Interviewer: How does a small helical protein grip a surface that mixes lysines and an arginine with exposed aromatics and a few acids? The target is the single-stranded DNA-binding protein from Thermomonas, possibly one domain of it.

Target sequence: MKLQIEITATTATTKSGTTKAGKPWQIIEQGGMVTFPNGERRRSSLQLEADAPDLQPGIYEPKDDALYPGDFGSVQISMRAKNWQRVDSKSAGK

Starting binder, 72 residues: SNLSRAEKIAISKMYLRRVMQSPKYADLAQKFLNQVDDIAYFKEDMEKLELVFEVAKDLYDKVEKEEAAANQ

Folding the sequences together gives this model.
Amino acid sequence: MKLQIEITATTATTKSGTTKAGKPWQIIEQGGMVTFPNGERRRSSLQLEADAPDLQPGIYEPKDDALYPGDFGSVQISMRAKNWQRVDSKSAGK
Amino acid sequence: SNLSRAEKIAISKMYLRRVMQSPKYADLAQKFLNQVDDIAYFKEDMEKLELVFEVAKDLYDKVEKEEAAANQ
């Protein structure tokens, strides 16, 4: 059983602001639904880097490098889009 | 600039965990906590860490100021 996120939003959304020092920051994310192996579905999103193109809607799975150890022996999954890969595109050639 | 990479990571997490207690900012704080964990594990550069550190501190200060005002 694999953890999957279905990206359903057709565009990314941006949350932004400015630090006291005047540095702009932003969080770019694209929404969807995560499905757990037990069948539960929850709202979720993948976080995009600046200048990244919007994700094609579809089914994504984490790459091996998305998994990492967190604090106190916890296991964490990166929600950055670059650590996930689309898996449902059989016609992605052209 | 006097803090080490490891100190900035730890302090950023401390700030963001406090911000998580604010219902208004908790969702945003969680997203930045995820970034700090990614930066720490993937050893991303100091420029990205510096930005997240500044955001964490600003959010912490904002929550503390707003809660102090609410207690007036």

Designer: The binder has to satisfy both characters at once. On the target, Lys15, Lys20, Lys23 and Arg80 call for acids, Trp25, Ile27 and Tyr68 offer greasy or flat surface, and Glu29 and Asp71 reverse the charge locally. The starting binder answers with three helices: Leu28, Phe32, Leu51 and Val55 gather around Trp25, Glu54 pairs with Lys23, and Lys13 and Arg17 pair with Asp71. All of this, the contacts as well as the verdicts, comes from a structure prediction model, and real binding may differ.

Interviewer: Start with D37S+V55M. Asp37 is on the binder's helix 2, Val55 on helix 3.

Designer: The calculation neither favors nor disfavors this design, so the parent stays. Asp37 touches target Tyr68 but sits near Asp71, a like charge; Ser37 keeps the tyrosine and drops the repulsion. Met55 reaches Thr19 as well as Trp25, which is all Val55 touches. Against that, the binder's Asp38 loses its salt bridge with Arg80, which may offset the gains.

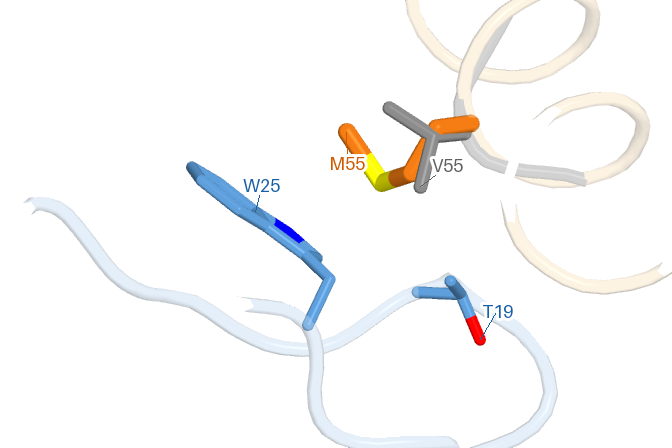
V55M beside target Thr19 and Trp25, with the old side chain gray, the new one orange and the target's residues blue. The close-ups each come from a single predicted structure, whose polar contacts are dashed; only those that persist from model to model count as bonds in the text.

Interviewer: Next, E54I+D61K, both on helix 3. One acid becomes greasy, the other becomes a base.

Designer: It is strongly disfavored by the calculation, and the parent is kept. There, Glu54 hydrogen-bonds to target Thr19 and forms a salt bridge with Lys23, while Asp61 pairs with Lys20. The model finds no dependable placement for the new design, so its contacts can't be read. Losing two acids opposite two lysines is a likely reason, though the mutations aren't separated.

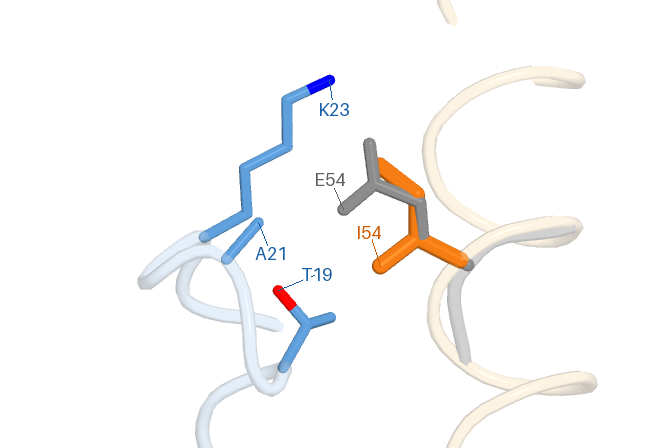
E54I laid onto the parent's pose, near target Thr19, Ala21 and Lys23.

Interviewer: What about V55L+D58Q, again on helix 3?

Designer: Disfavored, so the parent remains. Leu55 touches Thr19 in addition to Trp25, so nothing is visibly lost there. Asp58 lies against Thr19 and Lys20 and hydrogen-bonds to the backbone of Lys20; Gln58 keeps that bond but leaves Thr19. It also gives up a negative charge beside a lysine, which may be what costs it.

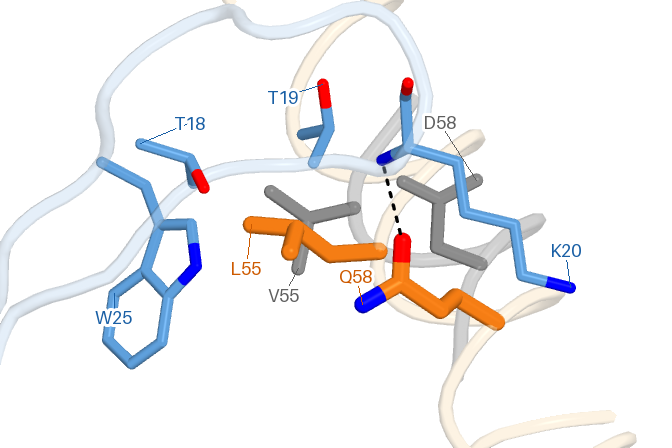
V55L and D58Q near target Thr18, Thr19, Lys20 and Trp25.

Interviewer: Then E44R+E54F. Glu44 is in the loop between helices 2 and 3.

Designer: The calculation strongly disfavors it, and the parent stands. Glu44 forms a salt bridge with target Arg80, and Glu54 serves Thr19 and Lys23 as before. Once more the model gives no trustworthy pose. Arginine facing arginine should repel, and phenylalanine can't neutralize Lys23, but the pair can't be untangled.

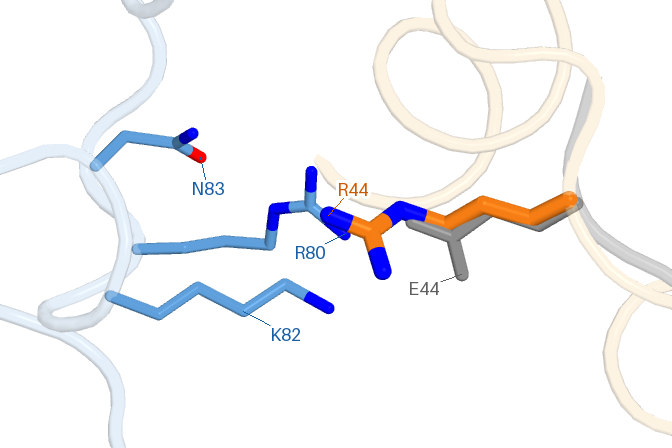
E44R laid onto the parent's pose, near target Arg80, Lys82 and Asn83.

Interviewer: D38H+D61E: one acid is replaced on helix 2, another is lengthened on helix 3.

Designer: No real preference either way, so the parent is unchanged. Asp38 hydrogen-bonds to target Ser78 and pairs with Arg80; His38 only rests against Arg80. Glu61 keeps Asp61's salt bridge with Lys20, as its unchanged charge would suggest. Phe42 loses touch with Arg80, while the backbone of Lys31 gains a hydrogen bond to Gln47. The contacts don't show why these changes balance.

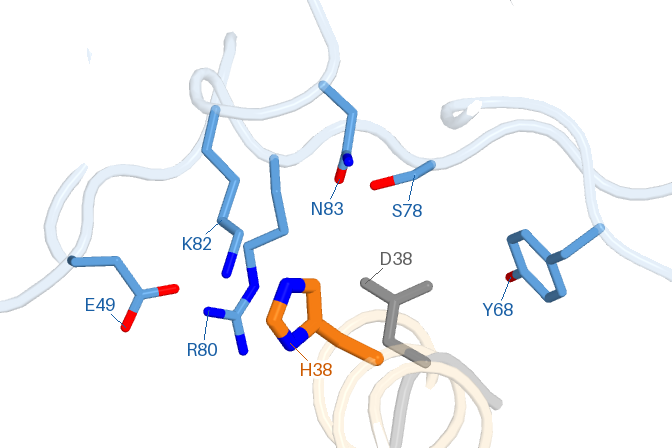
D38H near target Glu49, Tyr68, Ser78, Arg80, Lys82 and Asn83.

Interviewer: A6K+K62D puts a lysine on helix 1 and reverses a charge on helix 3.

Designer: This one is favored by the calculation and becomes the new parent. Lys62 has no steady partner on the target, whereas Asp62 forms a salt bridge with Lys20. Position 6 touches nothing steadily before or after. The new acid beside a lysine is the likelier source of the gain, although A6K isn't tested alone. Meanwhile, the binder's Lys31 now sits close to target Lys15, a like charge.

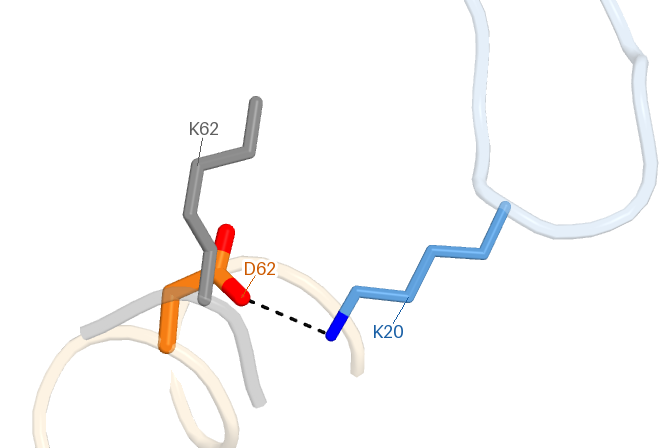
K62D beside target Lys20.

Interviewer: On that parent, Q35A+E54H. Gln35 is on helix 2.

Designer: Strongly disfavored; the parent holds. Gln35 makes only slight contact with target Gln26, Ile27 and Gln47, and Ala35 makes none that lasts. His54 is left grazing Thr19 and Lys23, without Glu54's hydrogen bond or salt bridge. The lost negative charge is the plainer explanation, and a new hydrogen bond from Asp37 to Tyr68 doesn't make up for it.

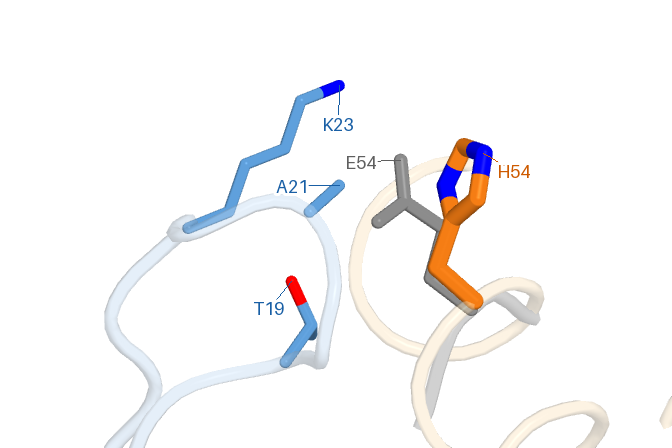
E54H near target Thr19, Ala21 and Lys23.

Interviewer: K13I+I39V: helix 1 loses a charge, and helix 2 trims a greasy side chain.

Designer: It is disfavored, and the parent stays. Lys13 forms a salt bridge with target Asp71; Ile13 has no steady contact. Position 39 doesn't touch the target in either form. The missing salt bridge probably matters, but a change in the binder's own packing from I39V can't be excluded.

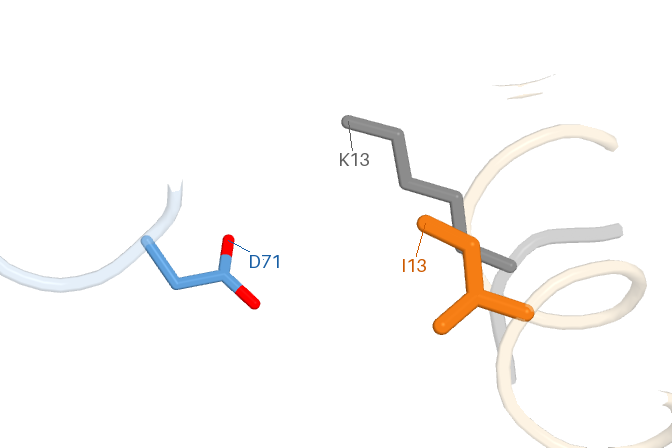
K13I beside target Asp71.

Interviewer: Now K31S+D37F, both on helix 2. A base becomes small and polar, an acid becomes aromatic.

Designer: The calculation favors it, and it is the new parent. Lys31 pairs with target Glu29 but crowds Lys15. Ser31 hydrogen-bonds to Glu29 and still touches Ile27, and its backbone bonds to Gln47. Phe37 spreads over Tyr68, Asp71 and Gln76, where Asp37 reaches only Tyr68. Asp38 trades its Arg80 salt bridge for hydrogen bonds to Tyr68. Less repulsion and more aromatic contact fit the gain, with the credit shared.

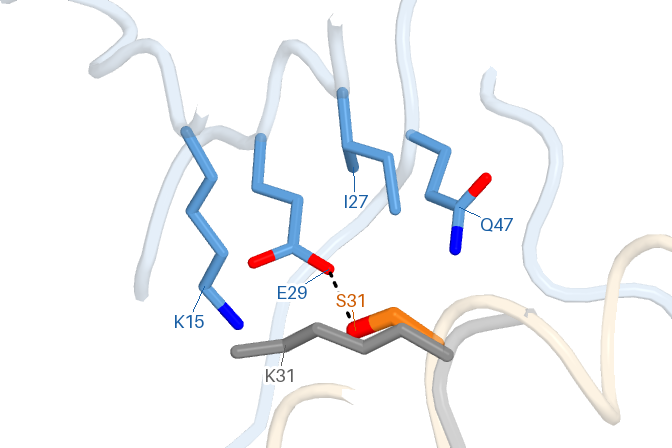
K31S near target Lys15, Ile27, Glu29 and Gln47.

Interviewer: F42Y+D45S adds a hydroxyl on helix 2 and removes an acid from the loop.

Designer: Favored again, so this design takes over as the parent. Phe42 lies against target Tyr68 and Arg80. Tyr42 keeps both, adds Ser78, and hydrogen-bonds to the backbone of Asp65. Position 45 has no steady contact in either form. The added hydroxyl looks like the useful part, though D45S is never separated from it.

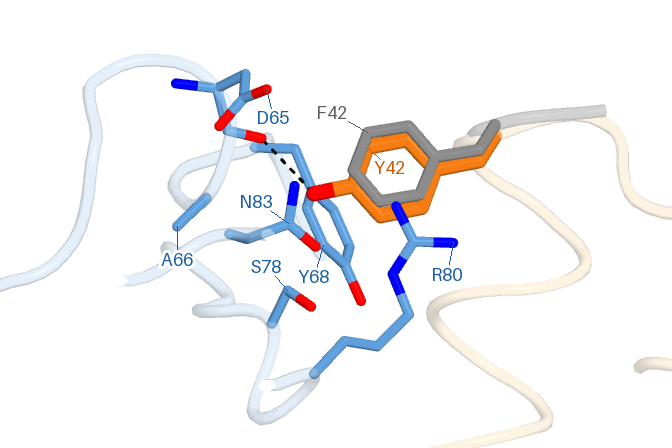
F42Y near target Asp65, Ala66, Tyr68, Ser78, Arg80 and Asn83.

Interviewer: S31R+Y42G, then: a base returns at 31, and 42 loses its side chain.

Designer: Strongly disfavored, and the parent is retained. Arg31 forms a salt bridge with target Glu29 but again sits near Lys15. Gly42 touches nothing, so the contacts with Asp65, Tyr68, Ser78 and Arg80 all go. New salt bridges from Asp27 to Lys15 and from Asp38 to Arg80 don't rescue it. The emptied position 42 is a likely cause, with Arg31 possibly adding to it.

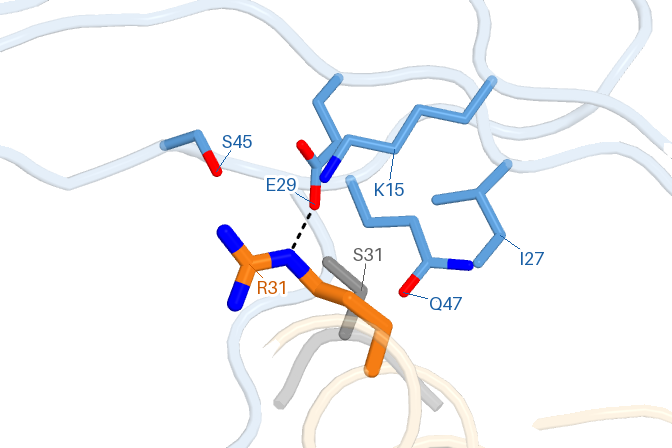
S31R near target Lys15, Ile27, Glu29, Ser45 and Gln47.

Interviewer: F32W+Y41F swaps one aromatic for another at two places on helix 2.

Designer: It is disfavored, so the parent carries on. Trp32 covers the same target residues as Phe32, Trp25 and Ile27. Phe41 keeps Tyr68 and adds Pro69. Asp27 and Ser31 even gain contacts with Lys15, while Phe37 loses Asp71. The contacts don't really explain the drop; the bulk of tryptophan is one possibility.

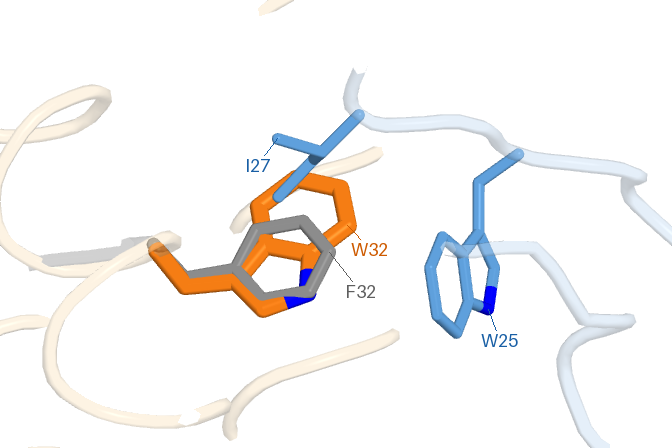
F32W near target Trp25 and Ile27.

Interviewer: And F32Y+D38N? That is a hydroxyl at 32 and a lost charge at 38.

Designer: The calculation strongly disfavors it, leaving the parent in place. Tyr32 still covers target Trp25 and Ile27. Asn38, however, touches only Arg80, where Asp38 also hydrogen-bonds to Tyr68 and Ser78. Phe37 lets go of Asp71 and Gln76. The lost polar contacts at 38 probably contribute, but F32Y may too.

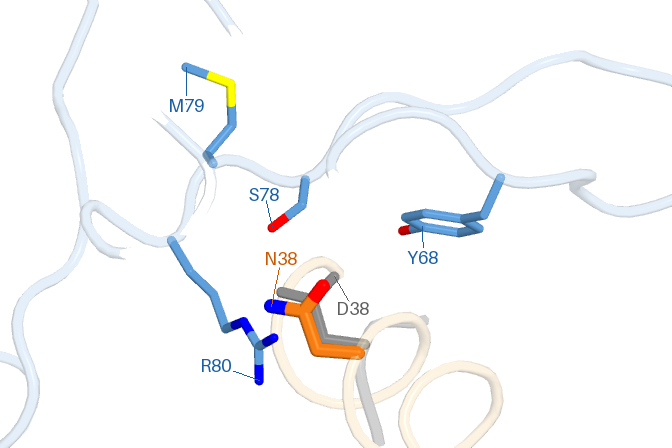
D38N near target Tyr68, Ser78, Met79 and Arg80.

Interviewer: L28F+D58E enlarges a greasy residue on helix 2 and lengthens an acid on helix 3.

Designer: Strongly disfavored; no change of parent. Phe28 touches target Lys15 as well as Trp25. Glu58 keeps the hydrogen bond to the backbone of Lys20 and adds Thr19. The visible loss is Asp62's salt bridge with Lys20. Added size may disturb a close fit, but the contacts alone don't account for so large a fall.

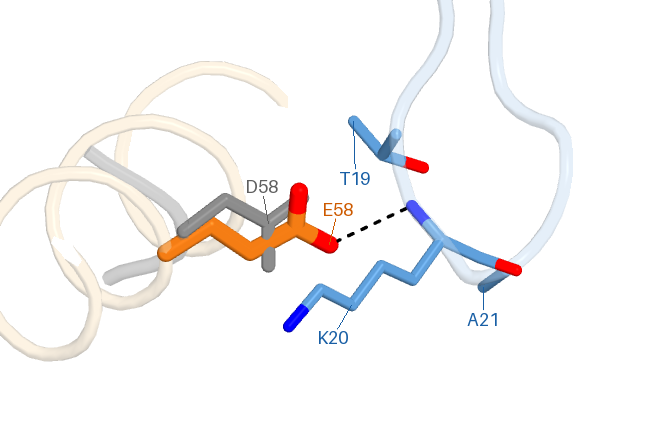
D58E near target Thr19, Lys20 and Ala21, in the design that also carries L28F.

Interviewer: D58E comes back with a different partner in Y41K+D58E.

Designer: Also strongly disfavored, and the parent survives. Lys41 still lies against target Tyr68, and Glu58 makes the same contacts as in the previous design. Phe37 loses Asp71, and Asp38 loses its hydrogen bonds to Tyr68. Replacing an aromatic with a charged chain beside Tyr68 may hurt, yet D58E is a suspect as well.

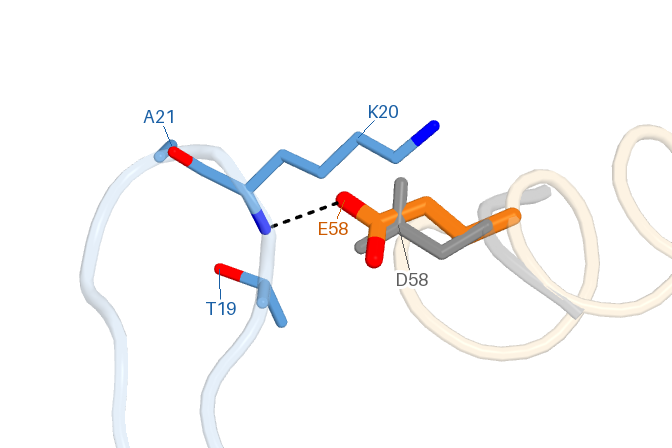
D58E near target Thr19, Lys20 and Ala21, in the design that also carries Y41K.

Interviewer: Last, F32H+Y42G.

Designer: Disfavored, so the parent stands. His32 still covers target Trp25 and Ile27, but Gly42 gives up every contact Tyr42 makes. Arg17 also loses its salt bridge with Asp71. The missing tyrosine side chain is the clearest loss, though the less greasy histidine may share the blame.

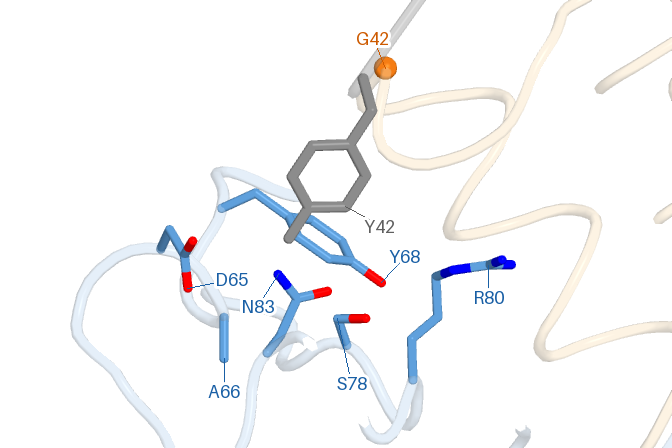
Y42G near target Asp65, Ala66, Tyr68, Ser78, Arg80 and Asn83.

Interviewer: So which design finishes best?

Designer: The one made by F42Y+D45S, which also carries A6K, K62D, K31S and D37F. The calculation strongly favors it over the starting binder.

Final binder: SNLSRKEKIAISKMYLRRVMQSPKYADLAQSFLNQVFDIAYYKESMEKLELVFEVAKDLYDDVEKEEAAANQ

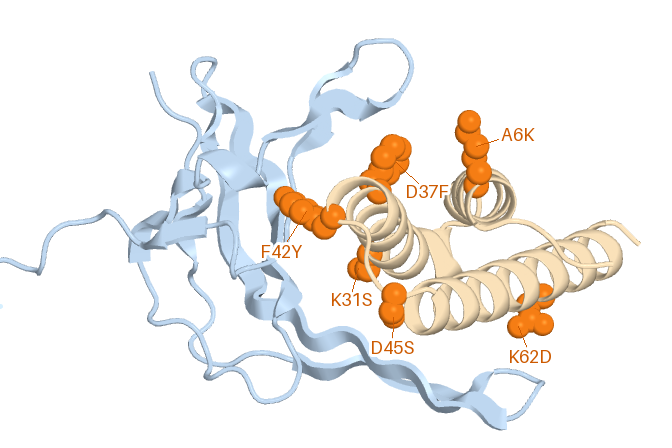
The whole final complex, with the target pale blue, the binder pale orange and the side chains that differ from the start shown as orange spheres.

Interviewer: What does this target want from a binder?

Designer: The predictions favor acids facing its lysines. Keep glutamate at 54, opposite Thr19 and Lys23: isoleucine, phenylalanine and histidine all fare far worse there, each alongside another mutation. Keep aspartate at 58, since neither glutamine nor glutamate appears in a favored design, and place an acid at 62 for Lys20. At 61, glutamate seems tolerable in place of aspartate.

Around Tyr68, they favor aromatics: phenylalanine at 37 and tyrosine at 42, which also reaches the backbone of Asp65. Avoid glycine at 42. Near Trp25 and Ile27, keep phenylalanine at 32; tryptophan, tyrosine and histidine all sit in disfavored designs, though never alone. Small and polar suits 31, where a long base crowds Lys15. By Asp71, keep lysine at 13.

Position 38 stays uncertain: histidine is tolerated in an early parent, while asparagine falls badly in a later one, with F32Y beside it. Most of these mutations come in pairs, so the lessons are leads to test one at a time.